# Mutating a minibinder against an archaeal 4VR domain protein

The target was a 4-vinyl reductase 4VR domain-containing protein from a Candidatus Bathyarchaeota archaeon.

Target sequence: MGGRVSRGGEDWVLLNLESFKALLLGVWEVFSSGAYTILLFAGQRMGGRLVEYLREKGLEGEEALARGLAGFLTETGWGRFEVEFREPLTFKVYDFALYRDAGRGKWKHCALIKGIISGFFSALWGKVSCLETQCILEGDECCEFKVQRKG

Starting binder sequence: MTEEKALKYMREVSSTASEAAIAEDTGNPKEPVKKAKKKFKKVLKIAEEDDDGDEEAKQQLLDFIETMTNFLIDQGFLDEND

Folding the sequences together gives this model.
């Protein structure tokens, strides 16, 4: 009750999907198309923190961490994530929450997911290339991201 | 430099960076990256030469350009010499 949500010794903040979407739409309103890189940057900060979080949960090794990221994002409601752990490393997200149903709009909220994935693997591998190769907003079945080490 | 003007330039800089990042996904980054480099240089020059108005707004714009430039370098869109 005291303004705190805790589960398993972890602090959480709960937002319904509409409030989260409104937060992101506020950023798009201020920066218009420029918000894409802002959200990509913010996502990268989140992704780097998730590496640390999953390691603290006991996950070790690149494959376990990659599958752990997909599991975490799925369990916290971003969408249904699948990972293909091979070259190039591939993440697919189905039923992405921000593109679900009415009010989808035109803004590429997937910049945030792209950032999370690239930030996660940047923390593991150093510089990476993360390309979105399929997009639900463009009529594809899922959003698809391919990750490769640079250099 | 006014707060309104600084925000306008921040929007312009971030928009060209966003266009470049999106274009990389489709394999056509060359022109959008060139456009972003040109816009960043132009806005940086405008901000550095501005000596009128709100100094805090000017500094906020300069900090924003630096942050975005470093981010684009980390992403591989710009060289460290740019």
């Amino acid at each position: 009750m005291g303004g705190r949500v805790s589960r398993g010794g972890e602090d959480w903040v709960l937002l319904n999907l509409e409030s989260f979407k409104a937060l992101l739409l506020g950023v798009w309103e201020v920066f218009s198309s420029g918000a894409y890189t802002i959200l990509l940057f913010a996502g990268q900060r989140m992704g780097g923190r998730l590496v640390e979080y999953l390691r603290e949960k006991g996950l070790e090794g690149e494959e376990a961490l990659a599958r752990g990221l997909a599991g975490f994002l799925t369990e916290t409601g971003w969408g249904r994530f699948e990972v293909e752990f091979r070259e190039p490393l591939t993440f697919k997200v189905y039923d992405f929450a921000l593109y679900r149903d009415a009010g989808r709009g035109k803004w590429k909220h997937c910049a945030l997911i792209k950032g999370i994935i690239s930030g996660f693997f940047s923390a593991l591998w150093g510089k990476v290339s993360c390309l979105e190769t399929q997009c639900i907003l463009e009529g594809d079945e899922c959003c698809e991201f391919k990750v490769q080490r640079k250099g | 430099m006014t707060e309104e003007k600084a925000l306008k330039y921040m929007r312009e800089v971030s928009s060209t960076a966003s266009e470049a990042a999106i274009a990389e996904d489709t394999g056509n980054p060359k022109e959008p990256v060139k456009k972003a480099k040109k816009k960043f240089k132009k806005v940086l020059k405008i901000a550095e030469e501005d000596d009128d108005g709100d100094e805090e707004a000017k500094q906020q714009l300069l900090d924003f350009i630096e942050t975005m430039t470093n981010f684009l370098i980390d992403q591989g869109f710009l060289d460290e010499n740019d």

All structures and effects described here came from computational prediction, and binding was never measured.

## 1. Position 11

The binder mutation R to F at position 11 was predicted to bind worse than the template, meaning the best design so far. In the binder's first helix, R11 had hydrogen-bonded to the backbone of target V30 and rested against target F31. The mutant could not be placed reliably. A phenyl ring cannot donate that hydrogen bond, which may explain the loss.

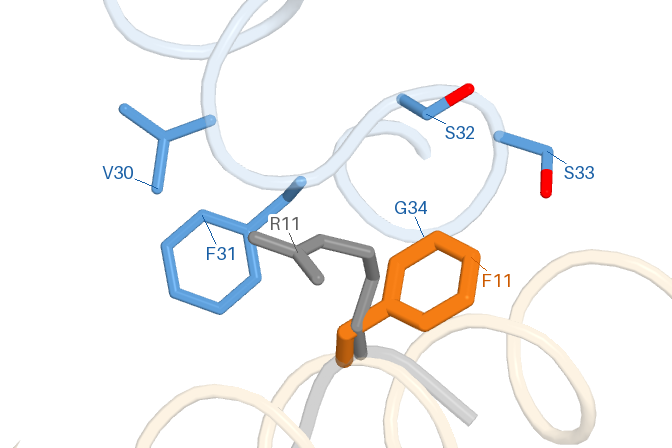
R to F at position 11 near target V30, F31 and G34, with the old side chain gray, the new one orange and target residues blue. The close-ups each come from a single predicted structure, whose polar contacts are dashed; some don't hold up in repeat predictions, and the text doesn't count them.

## 2. Positions 25 and 64

Pairing D to S at position 25 with F to P at position 64 gave a large predicted loss. D25 had formed a salt bridge with target K114, while F64, in the third helix, had covered target F31 and I38. No dependable complex emerged. Serine lacks the charge and proline tends to break helices, so either mutation could have been responsible.

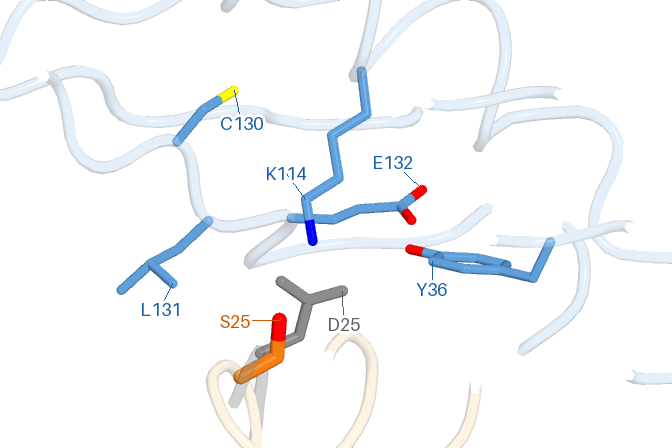
D to S at position 25, with target Y36, K114, L131 and E132.

## 3. Positions 64 and 71

F to E at position 64, together with F to Y at position 71, was predicted to be damaging. Both phenylalanines had met largely hydrophobic surface, with F71 lying against target L40, F41 and Q44. The new binding mode was uncertain. Burying a charge beside target F31 and I38 would plausibly be costly, but the tyrosine may also have contributed.

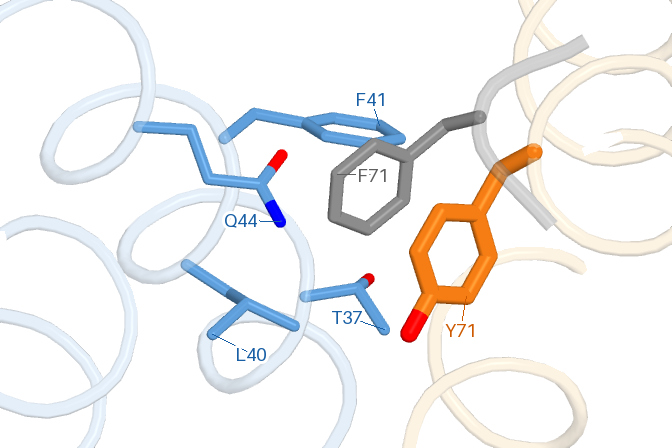
F to Y at position 71, with target T37, L40, F41 and Q44.

## 4. Position 14

S to A at position 14 was predicted to be tolerated, and the template stayed as it was. Alanine sat against target G34 as serine had, although binder D25 lost its contact with target L131. Glycine leaves the target's backbone exposed to close approach, so small size probably mattered more here than a hydroxyl.

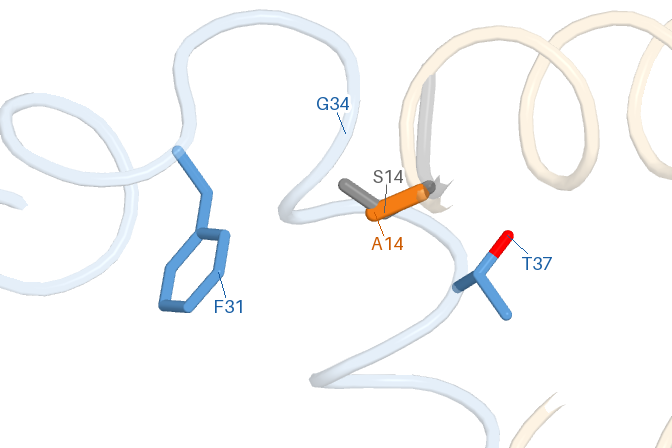
S to A at position 14, with target F31, G34 and T37.

## 5. Position 25

With D to G at position 25, the binder was predicted to bind worse. Besides pairing with target K114, the aspartate had touched target L131 and E132 and hydrogen-bonded to the latter's backbone. The mutant's placement was unreliable. Removing the side chain presumably cost more than it saved in repulsion from the acidic E132, and glycine may also have loosened the helix.

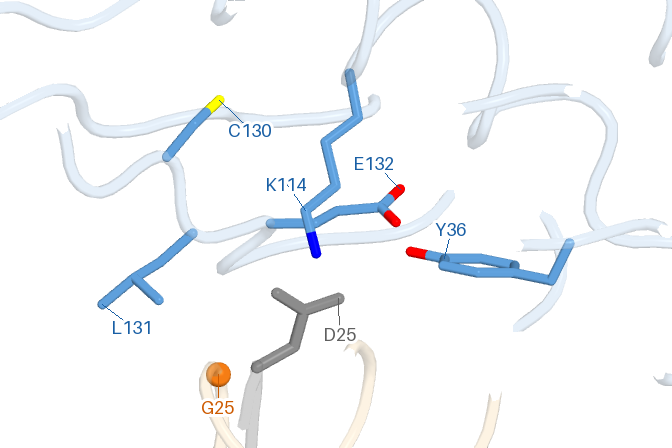
D to G at position 25, with target Y36, K114, L131 and E132.

## 6. Positions 7 and 64

A predicted loss followed L to H at position 7 combined with F to Q at position 64. L7 had leaned on target V30, next to the F31 and I38 patch under binder F64. No trustworthy arrangement was found for the mutant. Both mutations put polar groups against greasy surface, a likely cause, though their shares could not be separated.

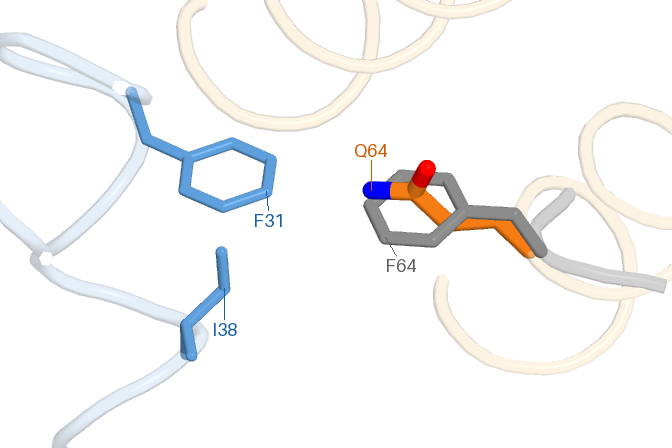
F to Q at position 64, with target F31 and I38.

## 7. Position 14

The mutation S to H at position 14 was predicted to be severely damaging. Serine had fitted closely against target G34, whereas the histidine variant had no well-defined position on the target. Since alanine had been accepted, the ring was probably too bulky for the gap between the helices.

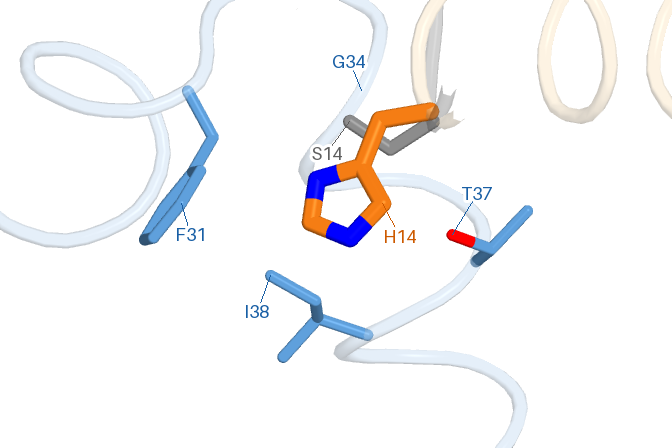
S to H at position 14, with target F31, G34, T37 and I38.

## 8. Position 26

T to K at position 26 brought a predicted gain, and this design became the template. Threonine had made no consistent contact with the target, but lysine formed a salt bridge with E138 in a target loop. Binder D25 also gained a hydrogen bond to target Y36. The long, positive side chain appeared to extend the interface to a charge that threonine could not use.

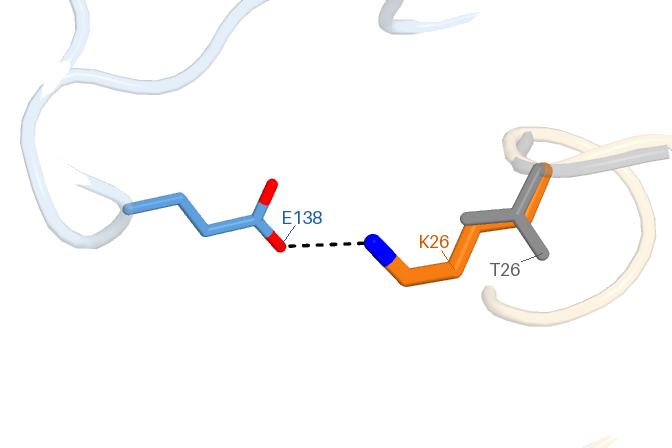
T to K at position 26, with target E138.

## 9. Position 75

Predicted binding was essentially unchanged by Q to N at position 75, so the template kept its glutamine. The shorter amide still hydrogen-bonded to target Q44, but a backbone hydrogen bond with target K150 disappeared. That second link apparently added little.

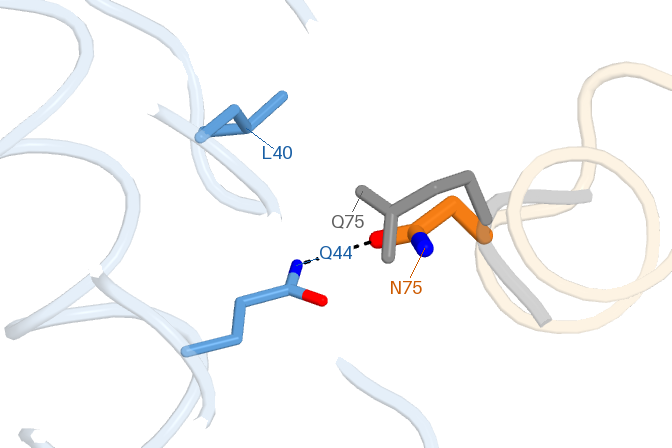
Q to N at position 75, with target L40 and Q44.

## 10. Positions 10 and 71

The design carrying M to W at position 10 and F to L at position 71 was predicted to bind worse. Tryptophan pressed against target F31, which methionine had only grazed. Leucine retained target L40 and F41 and touched T37, but no longer reached Q44.

Elsewhere, binder L7 left target V30, binder F64 left target F31, and binder S15 lost its hydrogen bond to the backbone of target G34. Tryptophan may have displaced its neighbors, although this step could not assign the loss to either mutation.

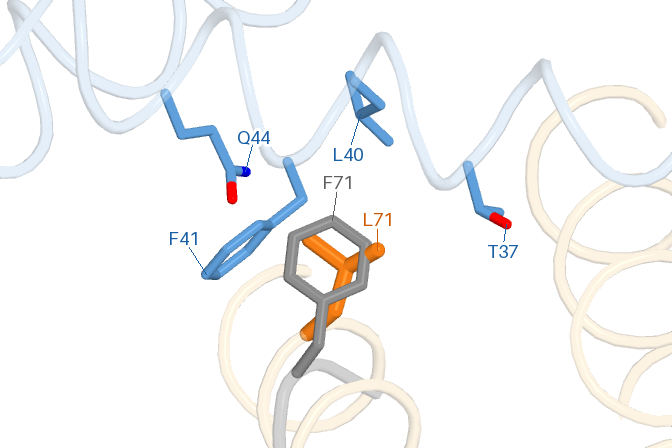
F to L at position 71, with target T37, L40, F41 and Q44.

## 11. Positions 11 and 15

R to Q at position 11 and S to A at position 15 were together predicted to be tolerated, leaving the template in place. Glutamine preserved the hydrogen bond to the backbone of target V30 and the contact with F31, suggesting that a flexible donor sufficed without a charge. Alanine gave up serine's hydrogen bonds to target S33 and G34, and binder L7 lost touch with target V30, at no evident net cost.

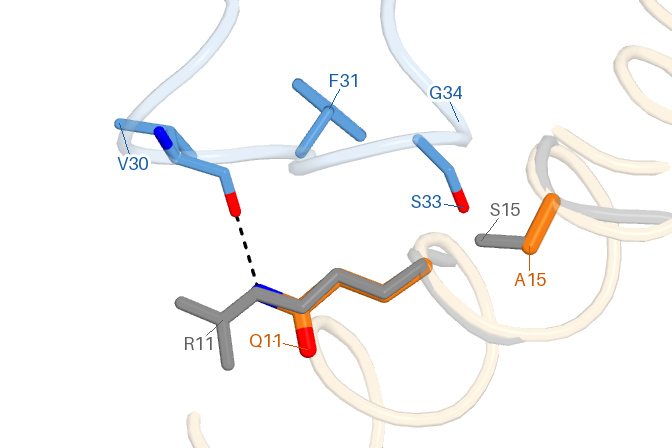
R to Q at position 11 and S to A at position 15, with target V30, F31, S33 and G34.

## 12. Position 18

For S to L at position 18, the predicted loss was large. Serine had nestled against target Y36, hydrogen-bonding to T37 and to the backbone of S33, G34 and T37. The leucine variant yielded no credible complex. Leucine has no hydroxyl to sustain such a network and was probably too big for the space.

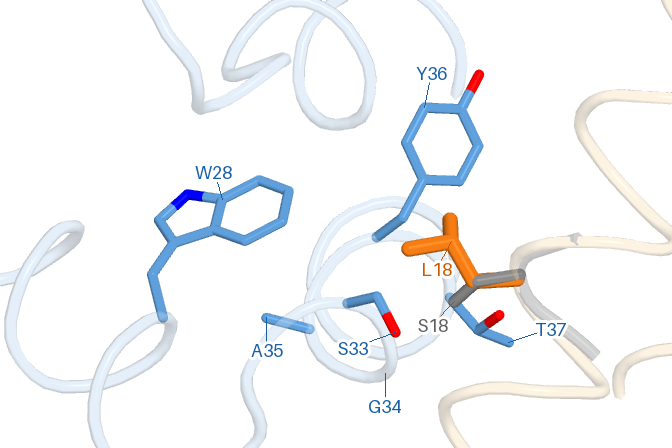
S to L at position 18, laid onto the template's pose, with target S33, G34, A35, Y36 and T37.

## 13. Position 25

D to L at position 25 was predicted to bind far worse. In this template, aspartate had linked target Y36, K114 and the E132 backbone through polar interactions, and with leucine the docking became uncertain. Together with the glycine result, this suggested that the site needed the carboxylate and that hydrophobic bulk was no substitute.

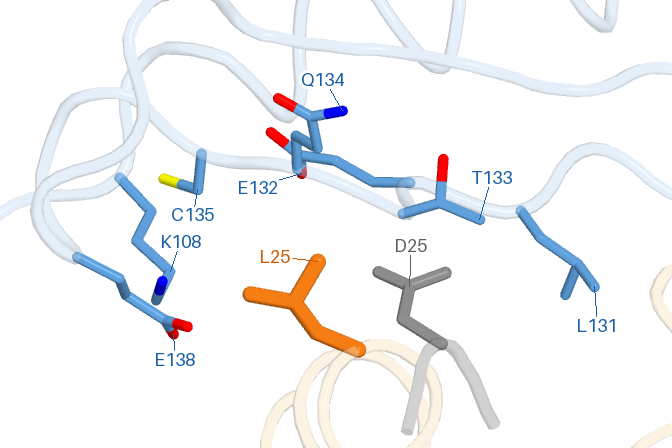
D to L at position 25, with target K108, L131, E132 and E138.

## 14. Position 10

On its own, M to L at position 10 was predicted to be damaging. Both side chains only brushed target F31, so direct contact did not explain the result. As in step 10, however, binder L7, S15 and F64 lost their links to target V30, G34 and F31, respectively. Methionine's flexible, unbranched chain may have helped these neighbors settle in a way that neither leucine nor tryptophan allowed.

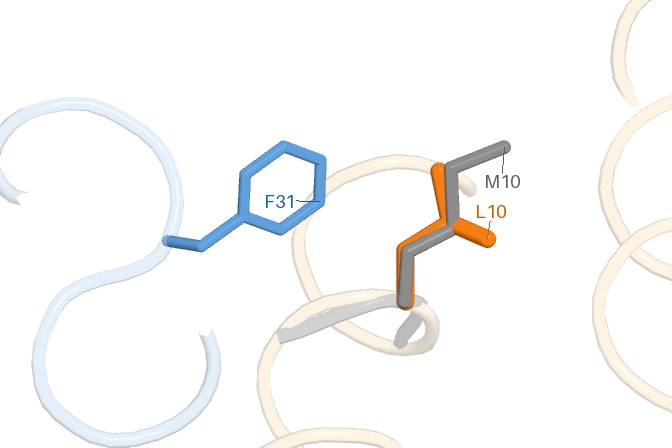
M to L at position 10, with target F31.

## 15. Positions 14 and 71

Combining S to N at position 14 with F to Y at position 71 produced a predicted loss. Asparagine stayed against target G34, reached I38 and hydrogen-bonded to T37. Tyrosine kept the phenylalanine's contacts and added a hydrogen bond to the backbone of target F41.

Meanwhile, binder S15 lost its bond to target G34, binder A17 left target T37, and binder F64 left target F31. A larger residue at position 14 may have pried the helices apart, in keeping with the histidine result, but neither mutation was tested alone.

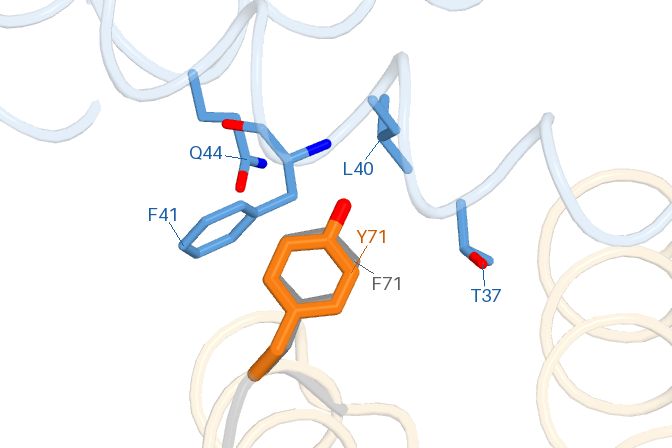
F to Y at position 71, with target T37, L40, F41 and Q44.

## 16. Positions 14 and 21

S to A at position 14 with A to F at position 21 was predicted to be strongly advantageous, and both mutations entered the template. A14 kept serine's contact with target G34 and its backbone hydrogen bond to T37. A21 had touched only target Y36, whereas F21 spanned Y36 and L40, plausibly burying more hydrophobic surface. Because the alanine alone had been neutral on the earlier template in step 4, the phenylalanine was the likelier source of the gain.

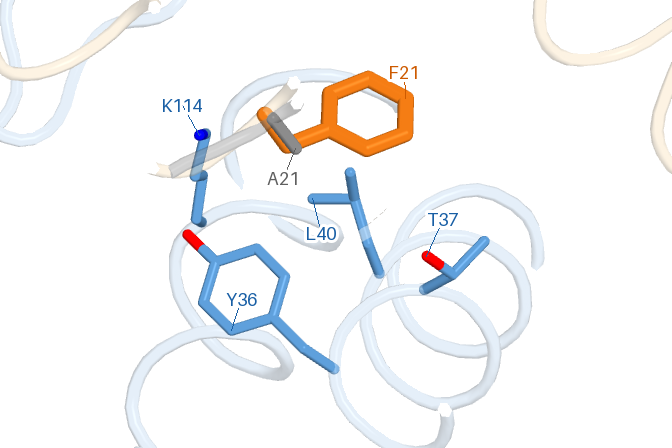
A to F at position 21, with target Y36, T37, L40 and K114.

## The final design and what the predictions favor

The best design carried S to A at position 14, A to F at position 21 and T to K at position 26. It was predicted to bind far better than the starting binder, with a confidently modelled interface.

Final binder sequence: MTEEKALKYMREVASTASEAFIAEDKGNPKEPVKKAKKKFKKVLKIAEEDDDGDEEAKQQLLDFIETMTNFLIDQGFLDEND

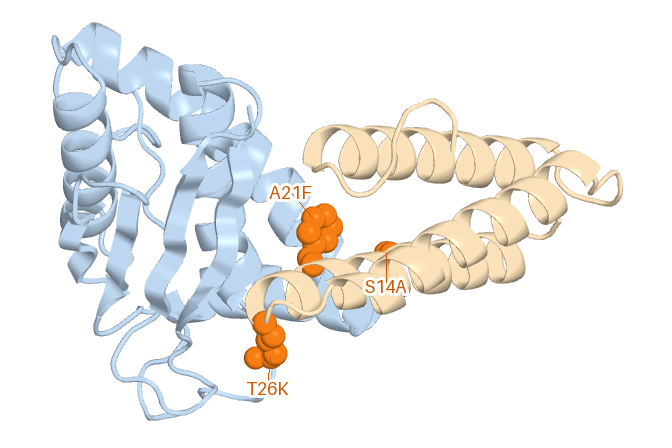
The whole final complex, with the target pale blue, the binder pale orange and side chains that differ from the start as orange spheres.

The predictions favored a first helix fitted closely against target V30 through L40. That fit called for alanine or serine at binder position 14, serine at 18, and an aromatic ring at 21 across target Y36 and L40. Position 11 suited a flexible hydrogen-bond donor, and position 10 did best as methionine. At the helix's far end, the preferred charges were aspartate at 25 for target K114 and lysine at 26 for target E138, despite like charges nearby on target E132 and K108.

In the third helix, F64 covered target F31 and I38, while F71 lay against target T37, L40, F41 and Q44. Every design replacing either was predicted to bind worse, though always with another mutation present. Binder positions 15 and 75 appeared more forgiving. The clearest things to avoid were bulk at positions 14 and 18, loss of the acid at 25, and new contacts won at the expense of existing ones.